# An Antibody Fv Against a Bacterial Glyoxalase-Family Protein

The binder covers a patch of strands and loops on a bacterial glyoxalase/bleomycin resistance protein/dioxygenase. This surface offers a phenylalanine flanked by arginines, exposed backbone, and a loop of alternating alanines and aspartates.

Target sequence: MKISAVTIVTKRMVTAVRFYQQVGFELHRGGENARFSTFRVGDHHLNLRLADADEPAASSTLIIFAVDDVDETYRLLVERGLQPEFAPRDAVWGERYFHIRDPDGHPISFAEPLQ

Starting Fv: VH: EVQLVESGGGLVQPGGSLRLSCAASGFTISKYAMNWVRQAPGKGLEWVGEILAEVNDDTTHYAESVKGRFTISRDDSKNSLYLQMNSLKTEDTAVYYCAREPNPFSKSPDPDIYKAPWGQGTTVTVSS VL: DIVMTQTPLSLSVTPGQPASISCKSSQSFDSPEVLKFINWVLQKPGQSPQRLIYEVSKRDSGVPDRFSGSGSGTDFTLKISRVEAEDVGVYYCMQTFDPTTFGQGTKLEIK

The two are predicted to dock like this:
């Protein structure tokens, strides 16, 4: 059993697609005008779908993306105009990480093992 | 009963303008994505554009053939959808339908939310 | 744009016989999420279009069980197990994924 995909709810497909492209994910299906979009992230998918009426867009669920170099990832995202919530820091559980919010307020983490 | 009724069609010269209306009853129009679809005489169905639900900030999208000339809007107080058509061409001659687009990811127990009604259409003729 | 290609474009059927309409998409619908955007629409003579089938295979309210939809990937099929006179009209496959497009239509007539 493995996680195959995660689906994120967005109010605006255009802004969500642009954000995840700026993060560096490759759009596999859909796009700014679609009702559903899929990004390829390693062997898995990150999906976007439009919010239904009265559906909350943001959630408290944190998606964590493993990266090879979290400091380089941070620098690239800032260079591309994104605004992480904080600079990379070390966690007591053995990872170096930072957080960012997507356009709908979903929390997202990028993490690298310290060893 | 959910219903859609289009109006505002007529005869117009090339280069002219026309505004179509679509009155919704039996549901709150701002909760759904809405489409305009047209059918030229003796031809198939062609999507014209859409306006998304209020939760999606009323985002609009248009077919390339009408982009920049047509504008879709919604008046929630009148529960109505509009198609403003400018710089009309003879190839815009068609019956124009409005249609409700259900959200296939909805989890509502209300069976009405899954209905996809079409209006009866209004005829636009663009001719000199 | 996703092109939807129907075959045949015209179909003449003896009452009580089966009919089958094929729709091929220019892009693959390769997951349960995107398959939700595949529909079939019927336009009876002199009437506006009405949705017949949604999410590939689900019949709309009031649609007889002689209508069935199936398919995945790029290939979708609408079948009528026993055609009746009231089934005459033009059948369109339709995708609403990005942006909405229709097949060319298949005109069904009774012999």
């Amino acid at each position: 059993m493995k996680i195959s995909a995660v689906t994120i709810v967005t109010k605006r497909m255009v802004t969500a697609v642009r954000f995840y492209q700026q993060v560096g994910f490759e759009l596999h299906r859909g796009g700014e005008n679609a009702r559903f979009s899929t990004f390829r992230v390693g062997d898995h998918h990150l999906n976007l779908r439009l919010a239904d009426a009265d559906e909350p867009a943001a959630s408290s669920t944190l998606i964590i993306f493993a990266v090879d170099d979290v400091d380089e990832t941070y620098r690239l995202l800032v260079e591309r105009g994104l605004q992480p919530e904080f600079a990379p820091r070390d966690a007591v559980w053995g990872e170096r990480y930072f957080h960012i919010r997507d356009p709908d307020g979903h929390p997202i983490s990028f993490a690298e093992p310290l060893q | 009963e959910v219903q859609l009724v289009e109006s505002g069609g007529g005869l117009v010269q090339p280069g002219g303008s026309l505004r179509l209306s679509c009155a919704a009853s039996g549901f709150t129009i701002s909760k759904y994505a809405m489409n305009w679809v047209r059918q030229a005489p003796g031809k198939g169905l062609e999507w014209v554009g859409e306006i998304l639900a209020e939760v999606n900030d009323d985002t609009t999208h248009y077919a390339e053939s009408v982009k920049g000339r047509f504008t879709i809007s919604r008046d929630d107080s009148k529960n109505s959808l509009y198609l403003q058509m400018n710089s009309l061409k003879t190839e815009d001659t068609a019956v124009y339908y409005c249609a409700r687009e259900p959200n296939p990811f909805s989890k509502s127990p209300d069976p009405d939310i899954y209905k996809a009604p079409w209006g009866q259409g209004t005829t636009v003729t663009v001719s000199s | 744009d996703i092109v939807m290609t129907q075959t045949p474009l015209s179909l003449s059927v003896t009452p009580g016989q089966p009919a089958s309409i094929s729709c091929k998409s220019s892009q693959s619908f390769d997951s349960p999420e995107v398959l939700k955007f595949i529909n079939w629409v019927l336009q009876k003579p002199g009437q506006s279009p009405q949705r017949l089938i949604y999410e590939v295979s689900k019949r709309d309210s009031g649609v007889p069980d002689r209508f069935s939809g199936s398919g995945s990937g790029t290939d979708f099929t609408l079948k009528i197990s026993r055609v009746e006179a009231e089934d005459v009209g033009v059948y369109y496959c339709m995708q609403t994924f990005d942006p909405t497009t229709f097949g060319q239509g298949t005109k069904l007539e009774i012999k």

All structures and outcomes here are computed, so read every effect on binding as a prediction. Numbering runs sequentially along each chain, without an antibody scheme. Each round mutates the working design, the best one so far.

## Polar contacts and the light-chain loops

Problem 1. Heavy-chain S106 hydrogen-bonds to target D52, and light-chain D98 rests against target A34. What follows from heavy-chain S106V with light-chain D98P?

Solution. The variant ranks far worse, and no reliable complex emerges. Valine lacks the bonding hydroxyl and proline restricts the backbone, so either could be responsible.

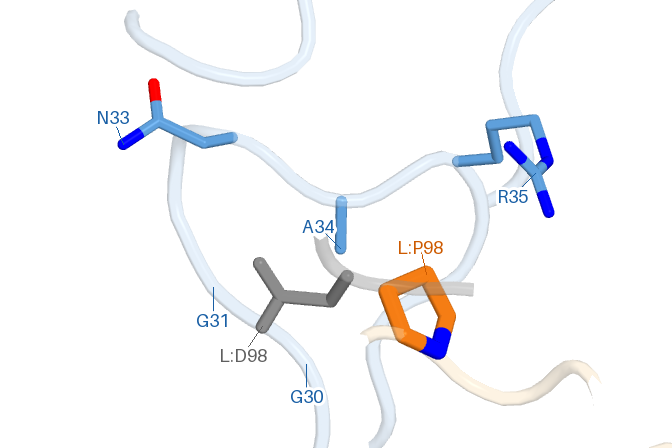
Light-chain D98P near target N33, A34 and R35, with the old side chain gray, the new one orange and target residues blue. The close-ups each come from a single predicted structure, whose polar contacts are dashed; the text goes by what most predictions agree on, which may be fewer bonds.

Problem 2. Heavy-chain N56 hydrogen-bonds to the backbone of target K11 and A51 and touches L50, while heavy-chain N103 bonds to target D52. How do N56R and N103T fare together?

Solution. They bring a large predicted loss and leave the binding mode uncertain. Arginine may be too long for the backbone site, or threonine too short to reach the aspartate.

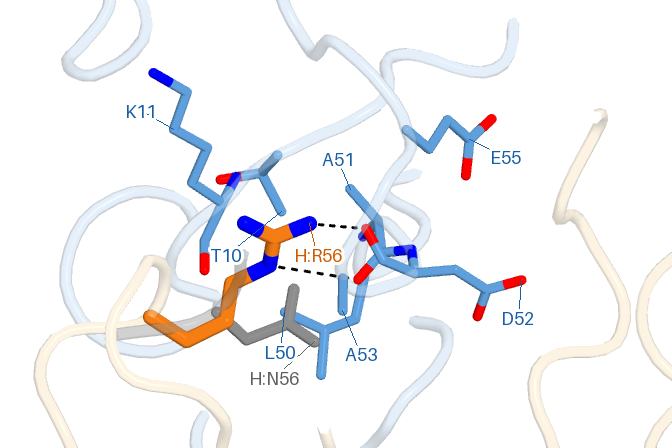
Heavy-chain N56R with target K11, L50 and A51.

Problem 3. Light-chain V34 contacts target F36, and light-chain D98 contacts target A34. What do V34I and D98S do?

Solution. The pair ranks better and enters the working design. Isoleucine reaches target R29 as well as F36, while serine only grazes N33 and A34. Light-chain Q27, D30 and T96 gain contacts with target R29, H28 and R35, respectively. Both loops may settle more closely, though neither mutation can be credited alone.

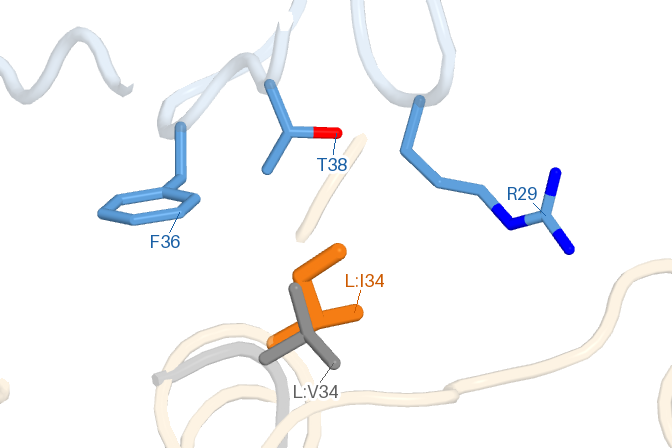
Light-chain V34I with target R29, F36 and T38.

## Around target R35 and the acidic loop

Problem 4. Heavy-chain E50 forms a salt bridge with target R35, and heavy-chain V55 lies against target A51 and A53. What is the effect of E50Q with V55W?

Solution. They are predicted to impair binding greatly. Glutamine hardly meets target R35, which pairs with heavy-chain E101 instead. Tryptophan lies on target D52 and A53, and heavy-chain K31 loses its hold on target A53 and D54. The bulky ring may displace that loop, and the lost charge may also matter.

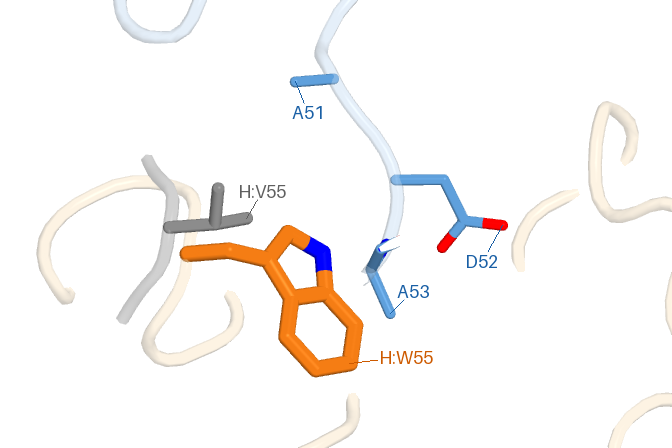
Heavy-chain V55W with target A51, D52 and A53.

Problem 5. Light-chain F97 touches target R29, G30, A34 and F36, and shares a backbone hydrogen bond with R35. How does F97L compare?

Solution. It is superior by the score and is carried forward. Leucine retains the backbone bond and the contact with target F36, while heavy-chain K107 now sits near the like-charged target R49. The contacts do not explain the gain; perhaps a smaller hydrophobic group fits with less strain.

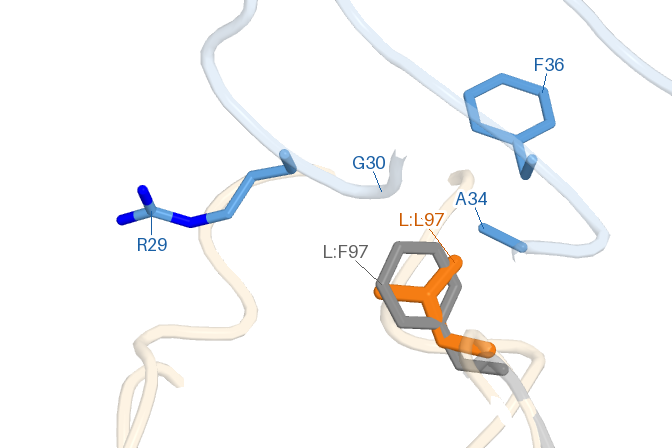
Light-chain F97L with target R29, G30, A34 and F36.

Problem 6. Heavy-chain V55 touches target A51 and A53. Light-chain D30 hydrogen-bonds to target H28 and forms a salt bridge with R29. What happens with V55K and D30Y?

Solution. The result ranks far worse. Lysine reaches the backbone of target E55, and heavy-chain K31 again loses its contacts. Tyrosine leans on target R29 and bonds to T38. The new interactions probably fail to make up for the lost salt bridges.

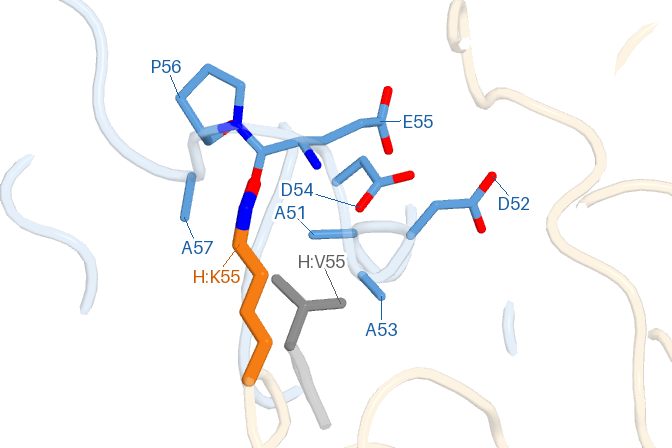
Heavy-chain V55K with target A51, A53, D54 and E55.

Problem 7. With heavy-chain V55 still against target A51 and A53, what does V55D alone do?

Solution. It is expected to reduce affinity sharply. Aspartate bonds to the backbone of target D54 but sits near that residue's negative charge. Repulsion and lost nonpolar packing are likely causes.

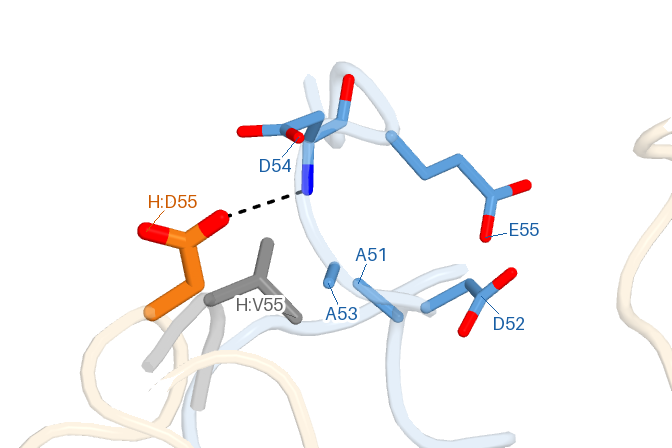
Heavy-chain V55D with target A51, A53 and D54.

## The heavy-chain loops and target F36

Problem 8. Heavy-chain K107 lies near target R49, and light-chain I34 touches target R29 and F36. How do K107G and I34V perform?

Solution. They are inferior by the score. Glycine makes no lasting contact, and valine keeps isoleucine's partners. Looser packing or a more flexible loop may outweigh any relief from charge repulsion.

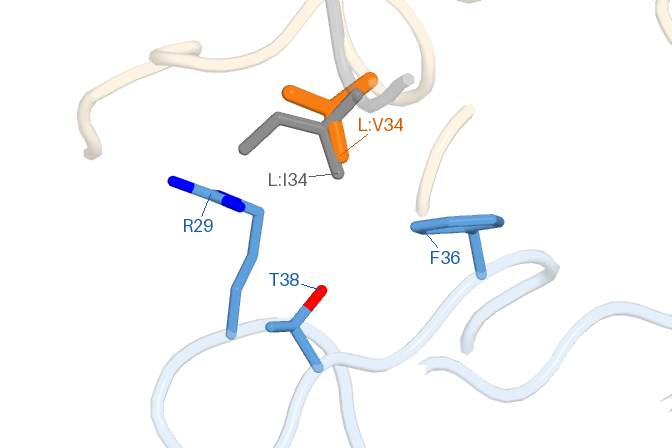
Light-chain I34V with target R29, F36 and T38.

Problem 9. Heavy-chain L52 grazes target R35 and L50, while heavy-chain N56 bonds to the target backbone at K11 and A51. What comes of L52V with N56W?

Solution. A large predicted loss follows, with no dependable placement of the Fv. Tryptophan cannot reproduce the amide's bonding pattern and may not fit, although valine could contribute.

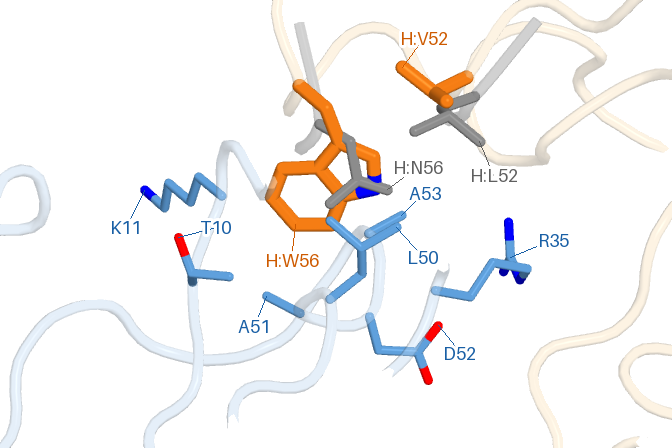
Heavy-chain N56W and L52V with target K11, R35, L50 and A51.

Problem 10. Heavy-chain F105 rests on target F36 and R49. What if F105I accompanies heavy-chain N56M, at the residue bonded to target K11 and A51?

Solution. The design ranks far worse, and its docking is unresolved. Methionine lacks the amide's hydrogen bonds, and branched isoleucine may substitute poorly for a flat ring.

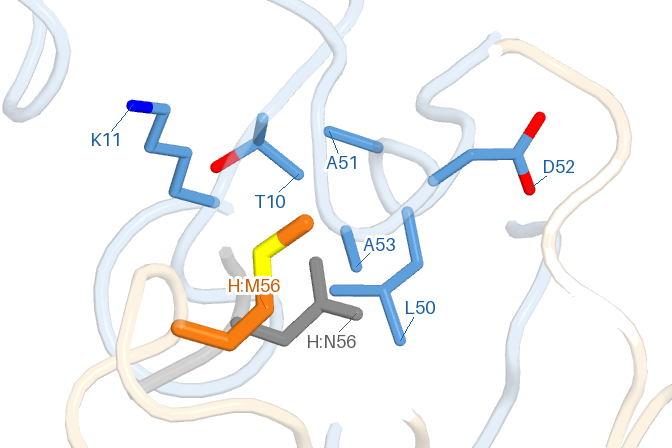
Heavy-chain N56M with target K11, L50 and A51.

Problem 11. Heavy-chain L52 lightly brushes target R35 and L50, and heavy-chain D57 forms a salt bridge with target R12. Where do L52Y and D57G rank?

Solution. They rank about level with the working design, which stays. Tyrosine settles against target L50 and glycine gives up the salt bridge, while heavy-chain V55 gains contacts with target K11 and R12. These changes plausibly cancel.

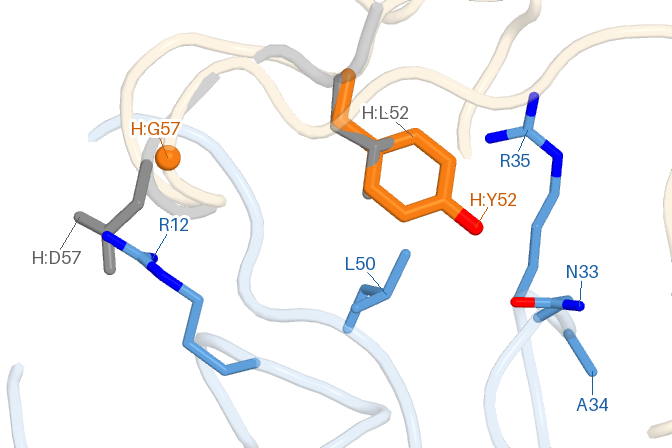
Heavy-chain L52Y and D57G with target R12, R35 and L50.

Problem 12. Heavy-chain F105 contacts target F36 and R49, and light-chain D30 engages target H28 and R29. What do F105L and D30N change?

Solution. The pair is predicted to impair binding. Leucine keeps both partners, but asparagine offers only a hydrogen bond to target R29. Target R35 also loses contacts with heavy-chain E101 and light-chain T96. The missing charge, the missing ring or both may be the cause.

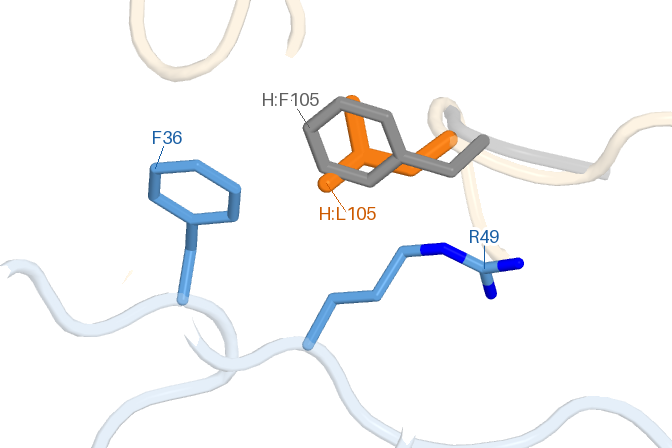
Heavy-chain F105L with target F36 and R49.

## The CDR3 loops and their neighbours

Problem 13. Heavy-chain I113 has no persistent target contact, and light-chain P99 touches target N33. How do I113V and P99L fare?

Solution. They yield a predicted gain and join the working design. Valine still makes no steady contact, and leucine still meets target N33. Heavy-chain H61 loses its hydrogen bond to that asparagine, and heavy-chain K107 is no longer close to target R49. Reduced repulsion might help, but the contacts give no clear explanation.

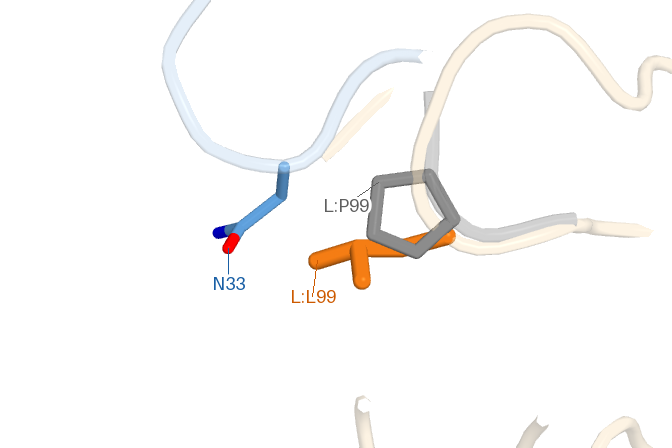
Light-chain P99L with target N33.

Problem 14. Heavy-chain D57 pairs with target R12, and heavy-chain N103 hydrogen-bonds to target D52. What results from D57Y with N103V?

Solution. This variant ranks worse. Tyrosine lies against target K11 and R12 without a salt bridge. Valine touches target D52 without bonding, and heavy-chain S106 loses its bond there too. Since round 11 tolerates losing the salt bridge, depriving the target aspartate of polar partners seems the likelier cost.

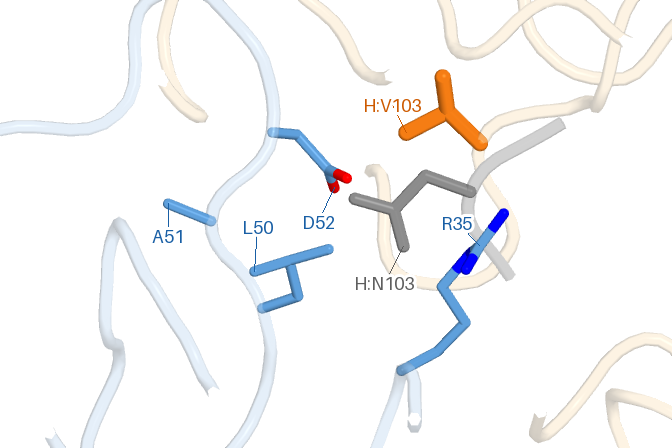
Heavy-chain N103V with target R35, L50, A51 and D52.

Problem 15. Heavy-chain P104 has no steady partner on the target, while light-chain E33 touches target F36. What do P104E and E33V do?

Solution. They are expected to reduce affinity greatly. Valine still meets target F36, and glutamate skims D52. Heavy-chain F105 leaves target F36, heavy-chain N103 loses its hydrogen bond, and heavy-chain K31 loses its salt bridge. New backbone bonds to target D52 suggest that CDR-H3 rearranges without its proline.

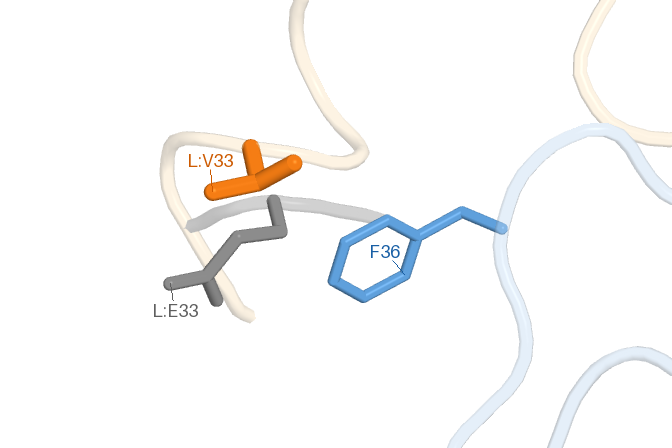
Light-chain E33V with target F36.

Problem 16. Light-chain I34 now contacts target F36, and light-chain S98 contacts target A34. How do I34L and S98G compare?

Solution. Predicted binding is essentially unchanged, and neither is adopted. Leucine touches target R29 and F36, glycine only brushes N33 and A34, and heavy-chain H61 regains its bond to target N33. Leucine appears to supply similar nonpolar bulk.

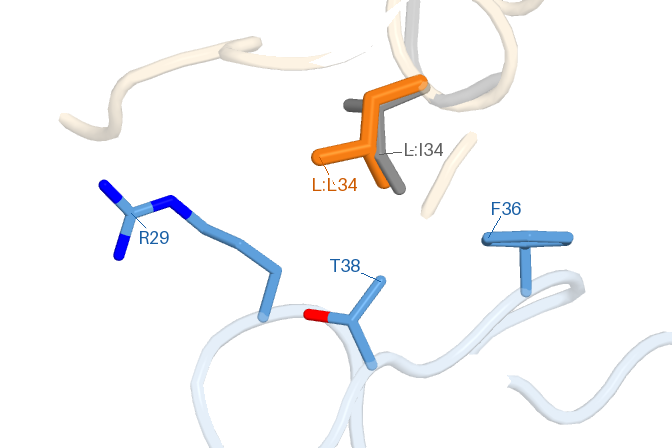
Light-chain I34L with target R29, F36 and T38.

Problem 17. Heavy-chain E101 lies against target R35. What is the effect of E101D?

Solution. It ranks about the same, so glutamate stays. Aspartate forms a salt bridge with target R35, which also gains packing from heavy-chain L52. The cost of stripping water from the charges may offset their attraction.

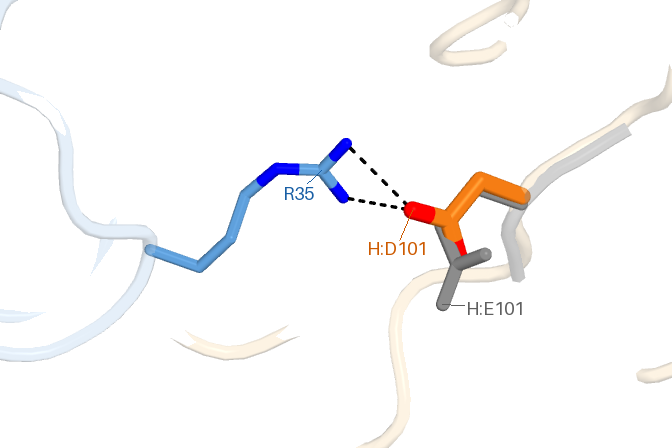
Heavy-chain E101D with target R35.

## The whole interface

The best design comes from round 13 and ranks far better than the start. It carries heavy-chain I113V and light-chain V34I, F97L, D98S and P99L.

Final Fv: VH: EVQLVESGGGLVQPGGSLRLSCAASGFTISKYAMNWVRQAPGKGLEWVGEILAEVNDDTTHYAESVKGRFTISRDDSKNSLYLQMNSLKTEDTAVYYCAREPNPFSKSPDPDVYKAPWGQGTTVTVSS VL: DIVMTQTPLSLSVTPGQPASISCKSSQSFDSPEILKFINWVLQKPGQSPQRLIYEVSKRDSGVPDRFSGSGSGTDFTLKISRVEAEDVGVYYCMQTLSLTTFGQGTKLEIK

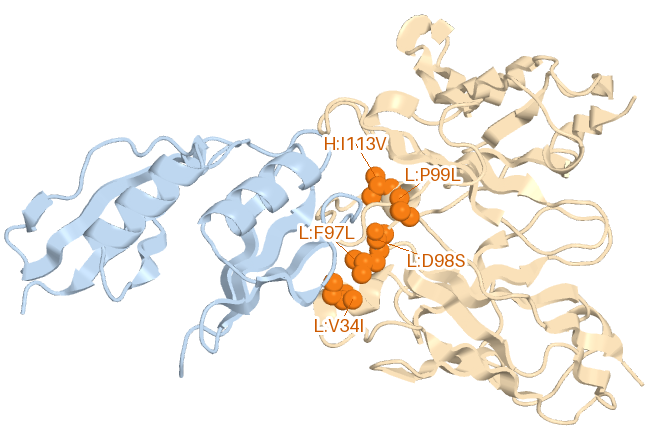
The final complex, with the target pale blue, the binder pale orange and side chains that differ from the start as orange spheres.

Around target F36, the predictions favor hydrophobic side chains: phenylalanine at heavy-chain 105, isoleucine or leucine at light-chain 34, and leucine at light-chain 97, the only gain traced to a single mutation. Light-chain E33 and F37 complete this cluster. Beside target A34 and N33, they favor a small neutral residue at light-chain 98 and leucine at 99, though both rest on paired mutations.

Elsewhere, they favor compact polar groups: heavy-chain N56 against the target backbone, and heavy-chain N103 and S106 against target D52. They also favor keeping complementary charges, with heavy-chain K31 facing target D54 and light-chain D30 facing target R29. Heavy-chain 55 does best with a small nonpolar residue, while heavy-chain 101 accepts either acid.

The clearest thing to avoid is a negative charge at heavy-chain 55. Paired mutations also argue against large residues at heavy-chain 55 or 56, removing the hydrogen bonds to target D52, and replacing heavy-chain P104.